The starting design is an 86-residue helical minibinder that lies against a thermonuclease family protein from an unclassified Synechococcus.

Target sequence: MKRAPLLLVLALVGCGGQASALPSVTISSCYDGDTCRTTEGEKVRLACIDTPELRGRNADPLPAKAARDYLRSRVVGKTVLIRRVDTDRYGRTVGDLYLKPFESVGLDLVRSGHAAVLQRYAKQCPWAD

Starting binder sequence: MRLKNVREARREIRDFIRRYRDLFRRDPAALRRILRKLRRLDRRGDRQDAASSRLTMDIMFDLNGFVARNPDAYDEFLDLADRIFR

The binder meets the target mainly through helices 3 and 4. Its Met57, Met60, Phe61, Phe77 and Ala81, joined by Met1 and Phe85 from the chain ends, gather around Phe102 in a target loop. Nearby, binder Ala68 and Tyr74 rest against the target helix carrying Leu107. All structures here are predicted, and every outcome is computed from them rather than measured.

## Variant 1: F61R

Binder Phe61, on helix 3, touches target Leu22, Tyr98 and Phe102. What happens with F61R?

The variant is expected to be a much weaker binder and cannot be placed reliably on the target. A charged side chain probably suits this largely nonpolar patch poorly. The starting design remains the baseline.

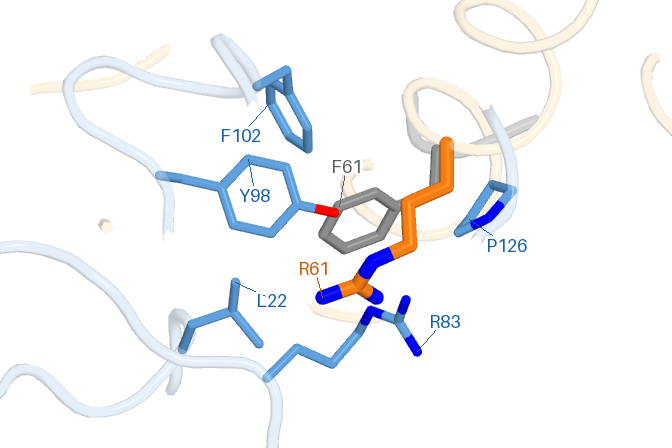
F61R laid onto the earlier pose, with the old side chain gray, the new one orange and target residues, including Leu22, Tyr98 and Phe102, blue. Here and below, any dashes link polar atoms that lie close in one sampled model; only those that persist from model to model count as bonds in the text.

## Variant 2: N64E and G65L

On binder helix 3, Asn64 hydrogen-bonds to the backbone of target Phe102, while Gly65 grazes target Pro126 and Trp127. How do N64E and G65L fare together?

The pair is expected to hurt greatly and is dropped. No dependable pose emerges. Glutamate may bury a charge, and leucine may crowd a tight spot, but their effects cannot be separated here.

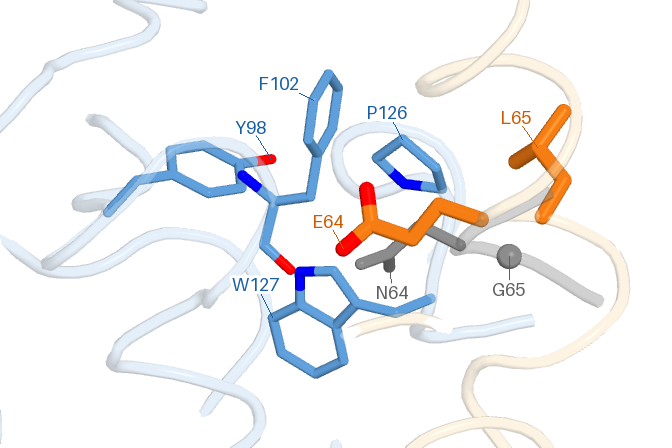
N64E and G65L with target Tyr98, Phe102, Pro126 and Trp127.

## Variant 3: M57P

Binder Met57, on helix 3, lies against target Ser20 and Phe102. What does M57P do?

Predicted binding is about the same, so the baseline keeps methionine. Proline still meets Phe102 but gives up Ser20. Although proline often disrupts helices, preserving the Phe102 contact may be enough here.

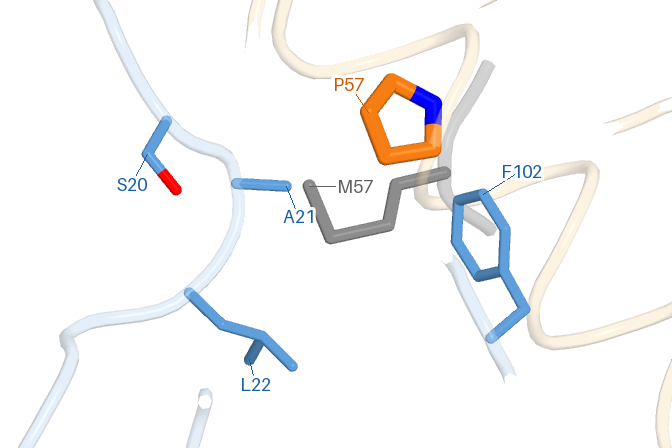
M57P with target Ser20, Ala21, Leu22 and Phe102.

## Variant 4: F61L and L78R

Binder Phe61 contacts target Leu22, Tyr98 and Phe102, and Leu78 on binder helix 4 rests on target Glu103. What follows from F61L with L78R?

This variant is expected to be a weaker binder and is set aside. Its placement is uncertain, so there is no evidence that arginine pairs with Glu103. Losing the aromatic ring is a plausible cost, though either replacement could be responsible.

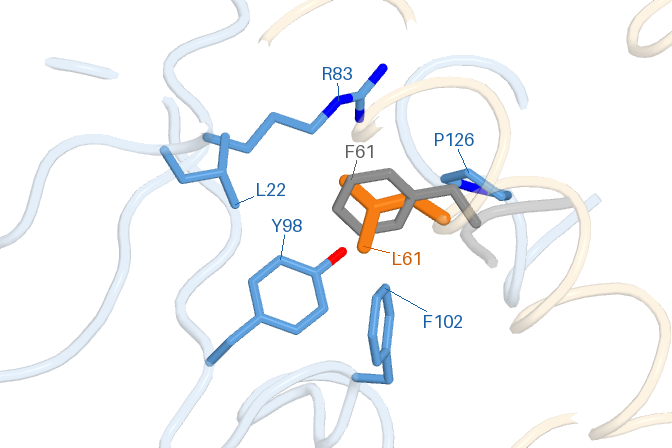
F61L with target Leu22, Arg83, Tyr98, Phe102 and Pro126.

## Variant 5: F77I

Phe77, on binder helix 4, sits against target Phe102. How does F77I compare?

The replacement is expected to hurt badly, so phenylalanine stays. The bound arrangement is unresolved. Isoleucine is also hydrophobic, but it is shorter and branches near the backbone, so it probably cannot reproduce the contact between the rings.

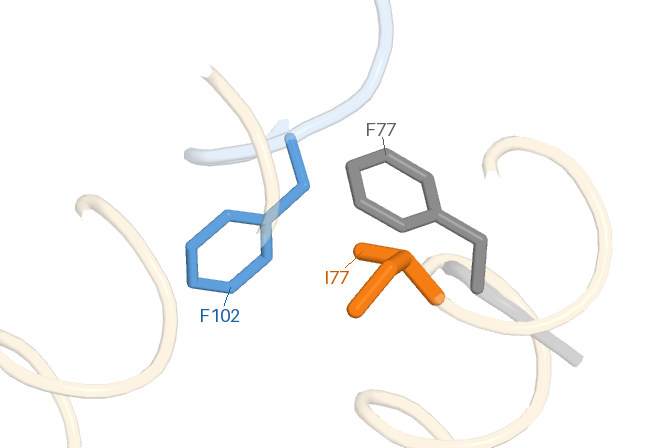
F77I with target Phe102.

## Variant 6: A68W and F77A

Ala68, on binder helix 3, meets target Leu107 and Trp127, while binder Phe77 meets target Phe102. What comes of combining A68W and F77A?

A weaker binder is expected, and neither replacement is kept. Without a trustworthy pose, the reasons are tentative: tryptophan may be too bulky for its site, and alanine may leave a gap beside Phe102.

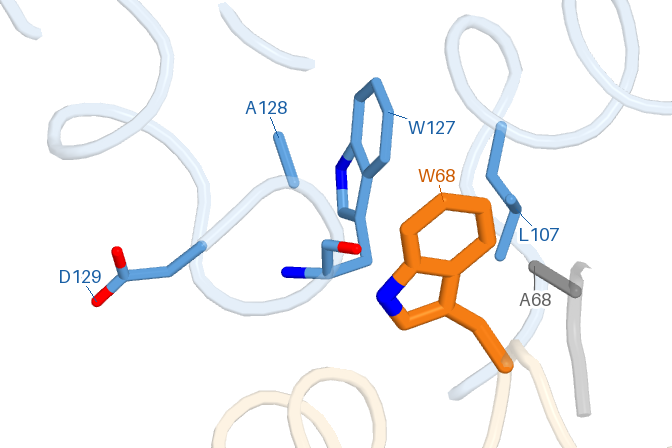
A68W with target Leu107, Trp127, Ala128 and Asp129.

## Variant 7: F61M

What if F61M puts a flexible, nonpolar chain where the binder's ring touches target Leu22, Tyr98 and Phe102?

The change is expected to hurt, though less than arginine does, and the baseline stands. The variant has no reliable position on the target. Hydrophobicity alone seems insufficient here, which suggests that the ring's flat shape matters.

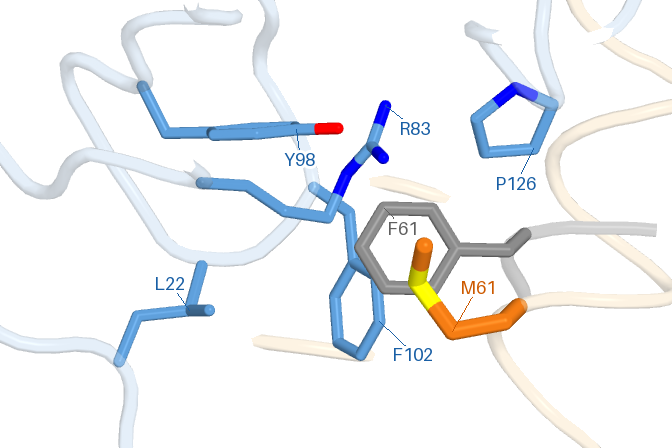
F61M with target Leu22, Arg83, Tyr98, Phe102 and Pro126.

## Variant 8: N64L

Binder Asn64 makes a hydrogen bond to the backbone of target Phe102. What is the effect of N64L?

The variant is expected to be a much stronger binder and becomes the baseline. Leu64 settles against target Trp127, and binder Met1 gains contact with target Leu22. In these aromatic surroundings, burying a nonpolar side chain is probably worth more than the lost hydrogen bond, since a polar group must give up its bonds to water to enter an interface.

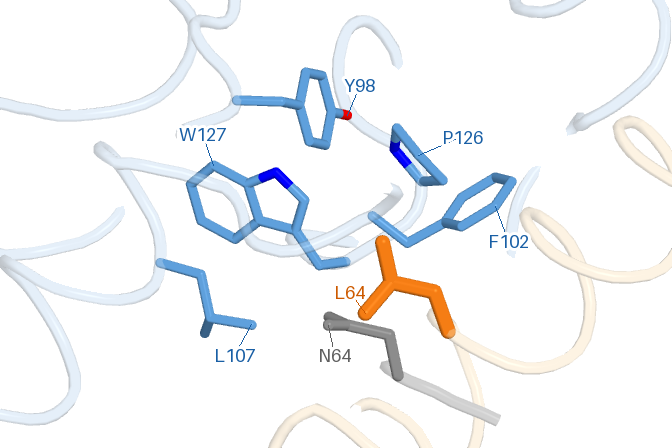
N64L with target Tyr98, Phe102, Leu107, Pro126 and Trp127.

## Variant 9: A29R and F85Y

Ala29, on binder helix 2, has no lasting target contact, while Phe85 in the binder's tail touches target Pro101 and Phe102. What do A29R and F85Y bring?

Together they are expected to help, and both join the baseline. Tyr85 keeps the same partners, and Arg29 stays off the interface. Elsewhere, binder Phe61 picks up target Leu22, while binder Ala81 loses target Phe102. A small shift in fit may be involved, but neither replacement can be credited alone.

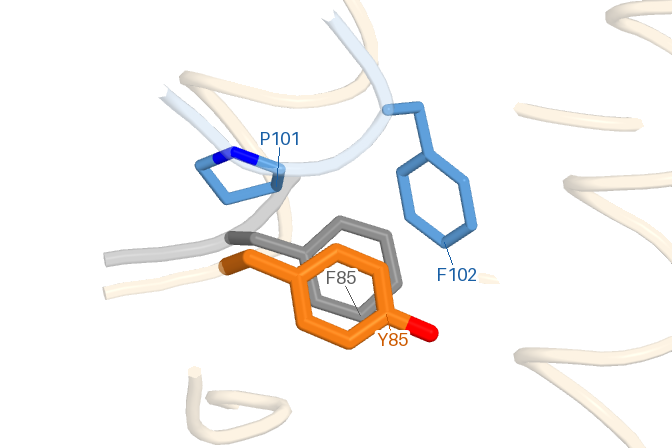
F85Y with target Pro101 and Phe102.

## Variant 10: R2V and S53Y

Arg2, in the binder's opening loop, brushes target Gln18, and Ser53 on binder helix 3 hydrogen-bonds to that same residue. How does R2V with S53Y turn out?

Expected binding is essentially unchanged, and neither is carried forward. Val2 skims target Gly17 and Ala19, while Tyr53 leans on Ala19. The new packing may roughly offset the lost hydrogen bond.

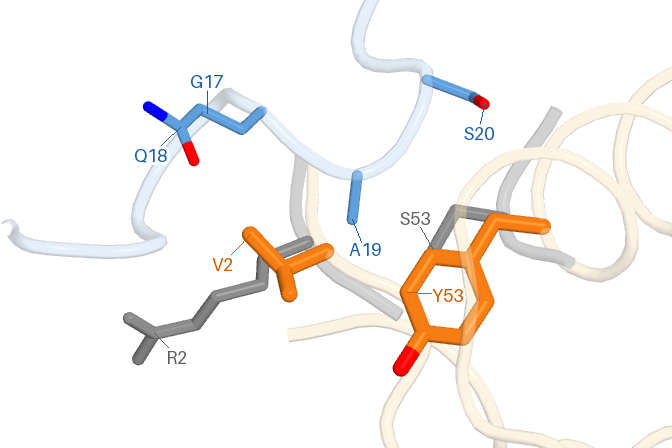
S53Y and R2V with target Gly17, Gln18, Ala19 and Ser20.

## Variant 11: A50V

Ala50, on binder helix 3, only just reaches target Gln18. What does A50V change?

It is expected to neither help nor hurt, so alanine stays. Valine makes glancing contact with target Gln18 and Ser20, probably burying too little surface to matter.

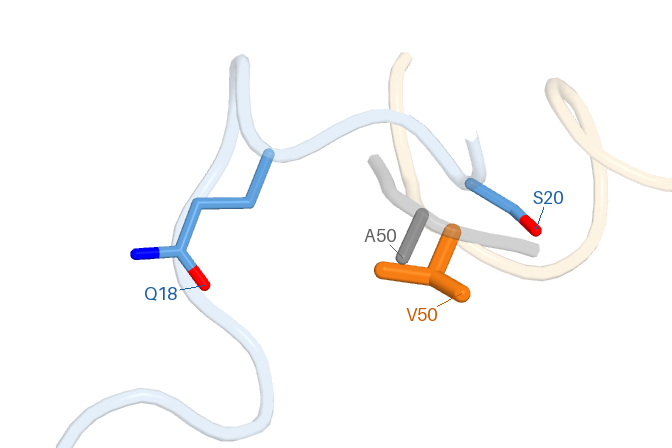
A50V with target Gln18 and Ser20.

## Variant 12: P28R and A51R

Neither Pro28 on binder helix 2 nor Ala51 on binder helix 3 touches the target consistently. What happens with P28R and A51R?

The result is expected to be a stronger binder, and it becomes the baseline. Neither arginine makes a persistent target contact. Binder Ala81 regains target Phe102, and binder Phe61 loses target Leu22. These contacts do not explain the gain, which may arise indirectly through the binder's fold or charge.

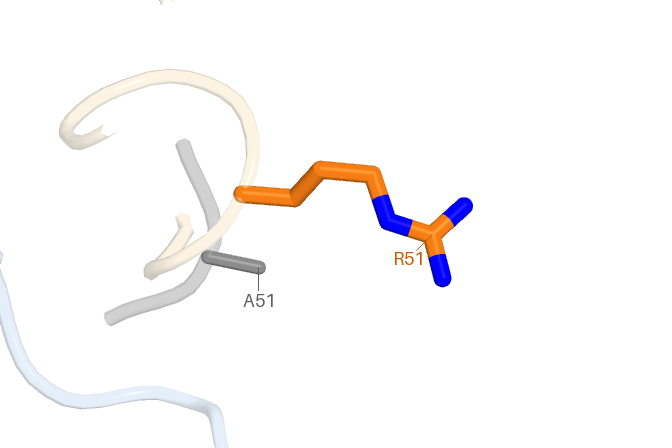
A51R, with no target residue near enough to be drawn.

## Variant 13: L64E

Binder Leu64 rests on target Trp127. How does the design respond to L64E?

A much weaker binder is expected, so leucine is retained. Glu64 touches target Tyr98 and Trp127 and hydrogen-bonds to Tyr98, but it also lies near the negatively charged target Asp96. Repulsion and the cost of burying a charge probably outweigh the new bond, consistent with the earlier variant containing N64E.

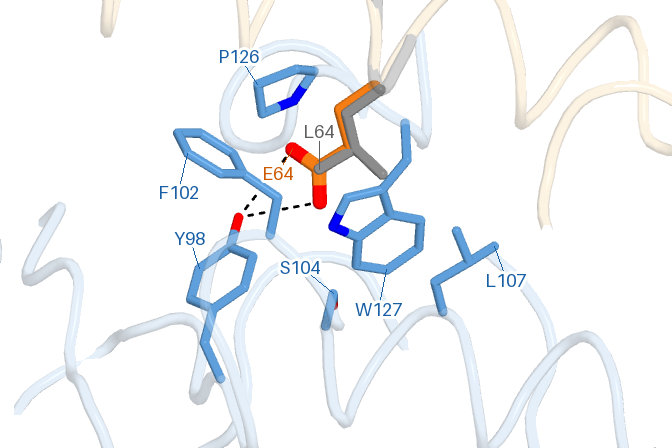
L64E with target Tyr98, Phe102, Leu107, Pro126 and Trp127.

## Variant 14: F61R

In the current baseline, binder Phe61 lies against target Arg83, Tyr98, Phe102 and Pro126. What does F61R do in this setting?

It is again expected to hurt severely and is discarded. No convincing pose is found. Arginine likely forfeits the ring's packing and may also be repelled by target Arg83.

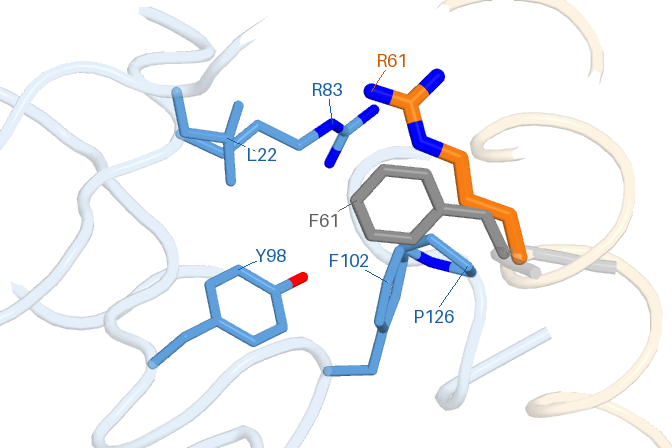
F61R laid onto the earlier design's pose, with target Leu22, Arg83, Tyr98, Phe102 and Pro126.

## Variant 15: G65A and F77M

Binder Gly65 lightly touches target Pro126 and Trp127, and binder Phe77 presses on target Phe102. Where do G65A and F77M lead?

The combination is expected to hurt, leaving the baseline as it is. Ala65 rests on Pro126, but Met77 hardly reaches Phe102. Binder Asp82 gains a salt bridge with target Lys100, while binder Met57 loses target Ser20. Looser packing around Phe102 would fit the F77I result, although G65A may contribute.

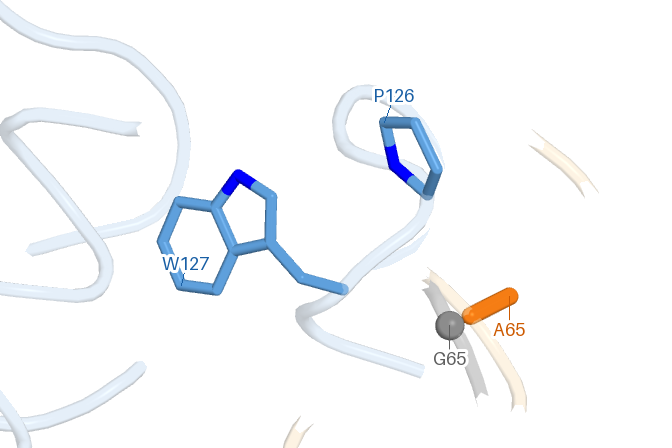
G65A with target Pro126 and Trp127.

## Variant 16: S53Q

Binder Ser53 now makes only faint contact with target Ser20. What is the effect of S53Q?

The variant is expected to be a weaker binder, so serine stays. Gln53 touches Ser20 just as faintly, while binder Ala81 loses contact with target Phe102. The local contacts offer no clear explanation, and size alone is unlikely to be the cause, since tyrosine is tolerated here alongside R2V.

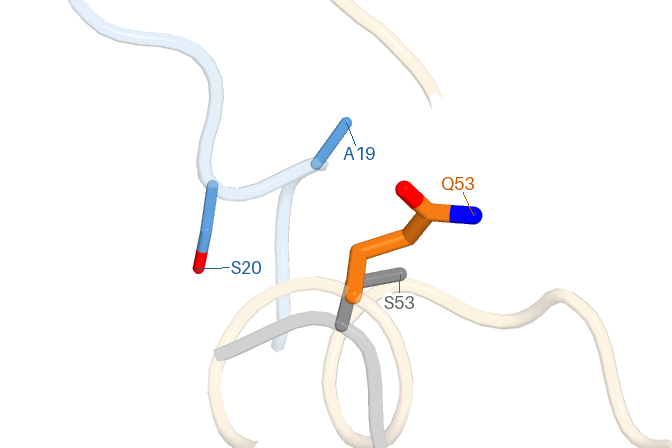
S53Q with target Ala19 and Ser20.

## What the predictions favor

The best design overall is variant 12, which carries P28R, A29R, A51R, N64L and F85Y. It is expected to be a much stronger binder than the starting design, and its interface is predicted with confidence.

Final binder sequence: MRLKNVREARREIRDFIRRYRDLFRRDRRALRRILRKLRRLDRRGDRQDARSSRLTMDIMFDLLGFVARNPDAYDEFLDLADRIYR

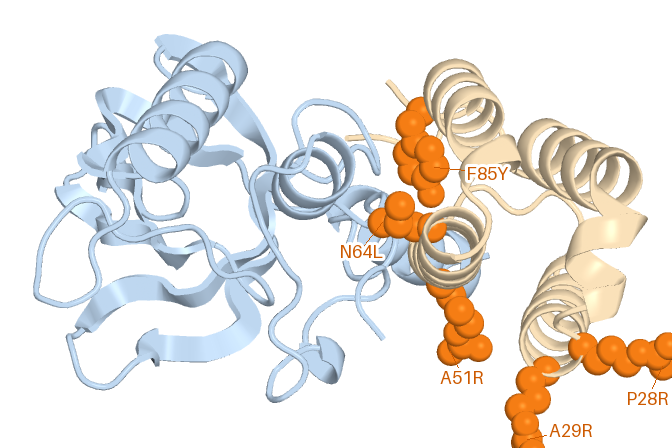
The whole final complex, with the target pale blue, the binder pale orange and side chains that differ from the start as orange spheres.

The predictions favor a hydrophobic cradle around target Phe102, formed by binder Met1, Met57, Met60, Phe61, Phe77, Ala81 and Tyr85. Phenylalanine is preferred at binder positions 61 and 77, where even the nonpolar replacements tried alone are expected to hurt. Position 57 is more forgiving, and either phenylalanine or tyrosine maintains the contacts at position 85.

Beside this cradle, binder position 64 favors a nonpolar side chain against target Trp127, and leucine there gives the only predicted gain traceable to a single replacement. The binder's small Ala68 and aromatic Tyr74 cover target Leu107. Larger side chains at binder positions 50 and 53 bring no predicted benefit in the variants tried, while the arginines away from the interface appear only in paired replacements, leaving their individual value unknown.

The predictions argue against a positive charge at binder position 61, a negative charge at 64, and the loss of either ring at 61 or 77. Extra bulk at 65 or 68 also deserves caution, although it is tested only alongside other changes. At the center of this site, closely fitted aromatic and aliphatic side chains are favored over polar ones, even when those can form a hydrogen bond.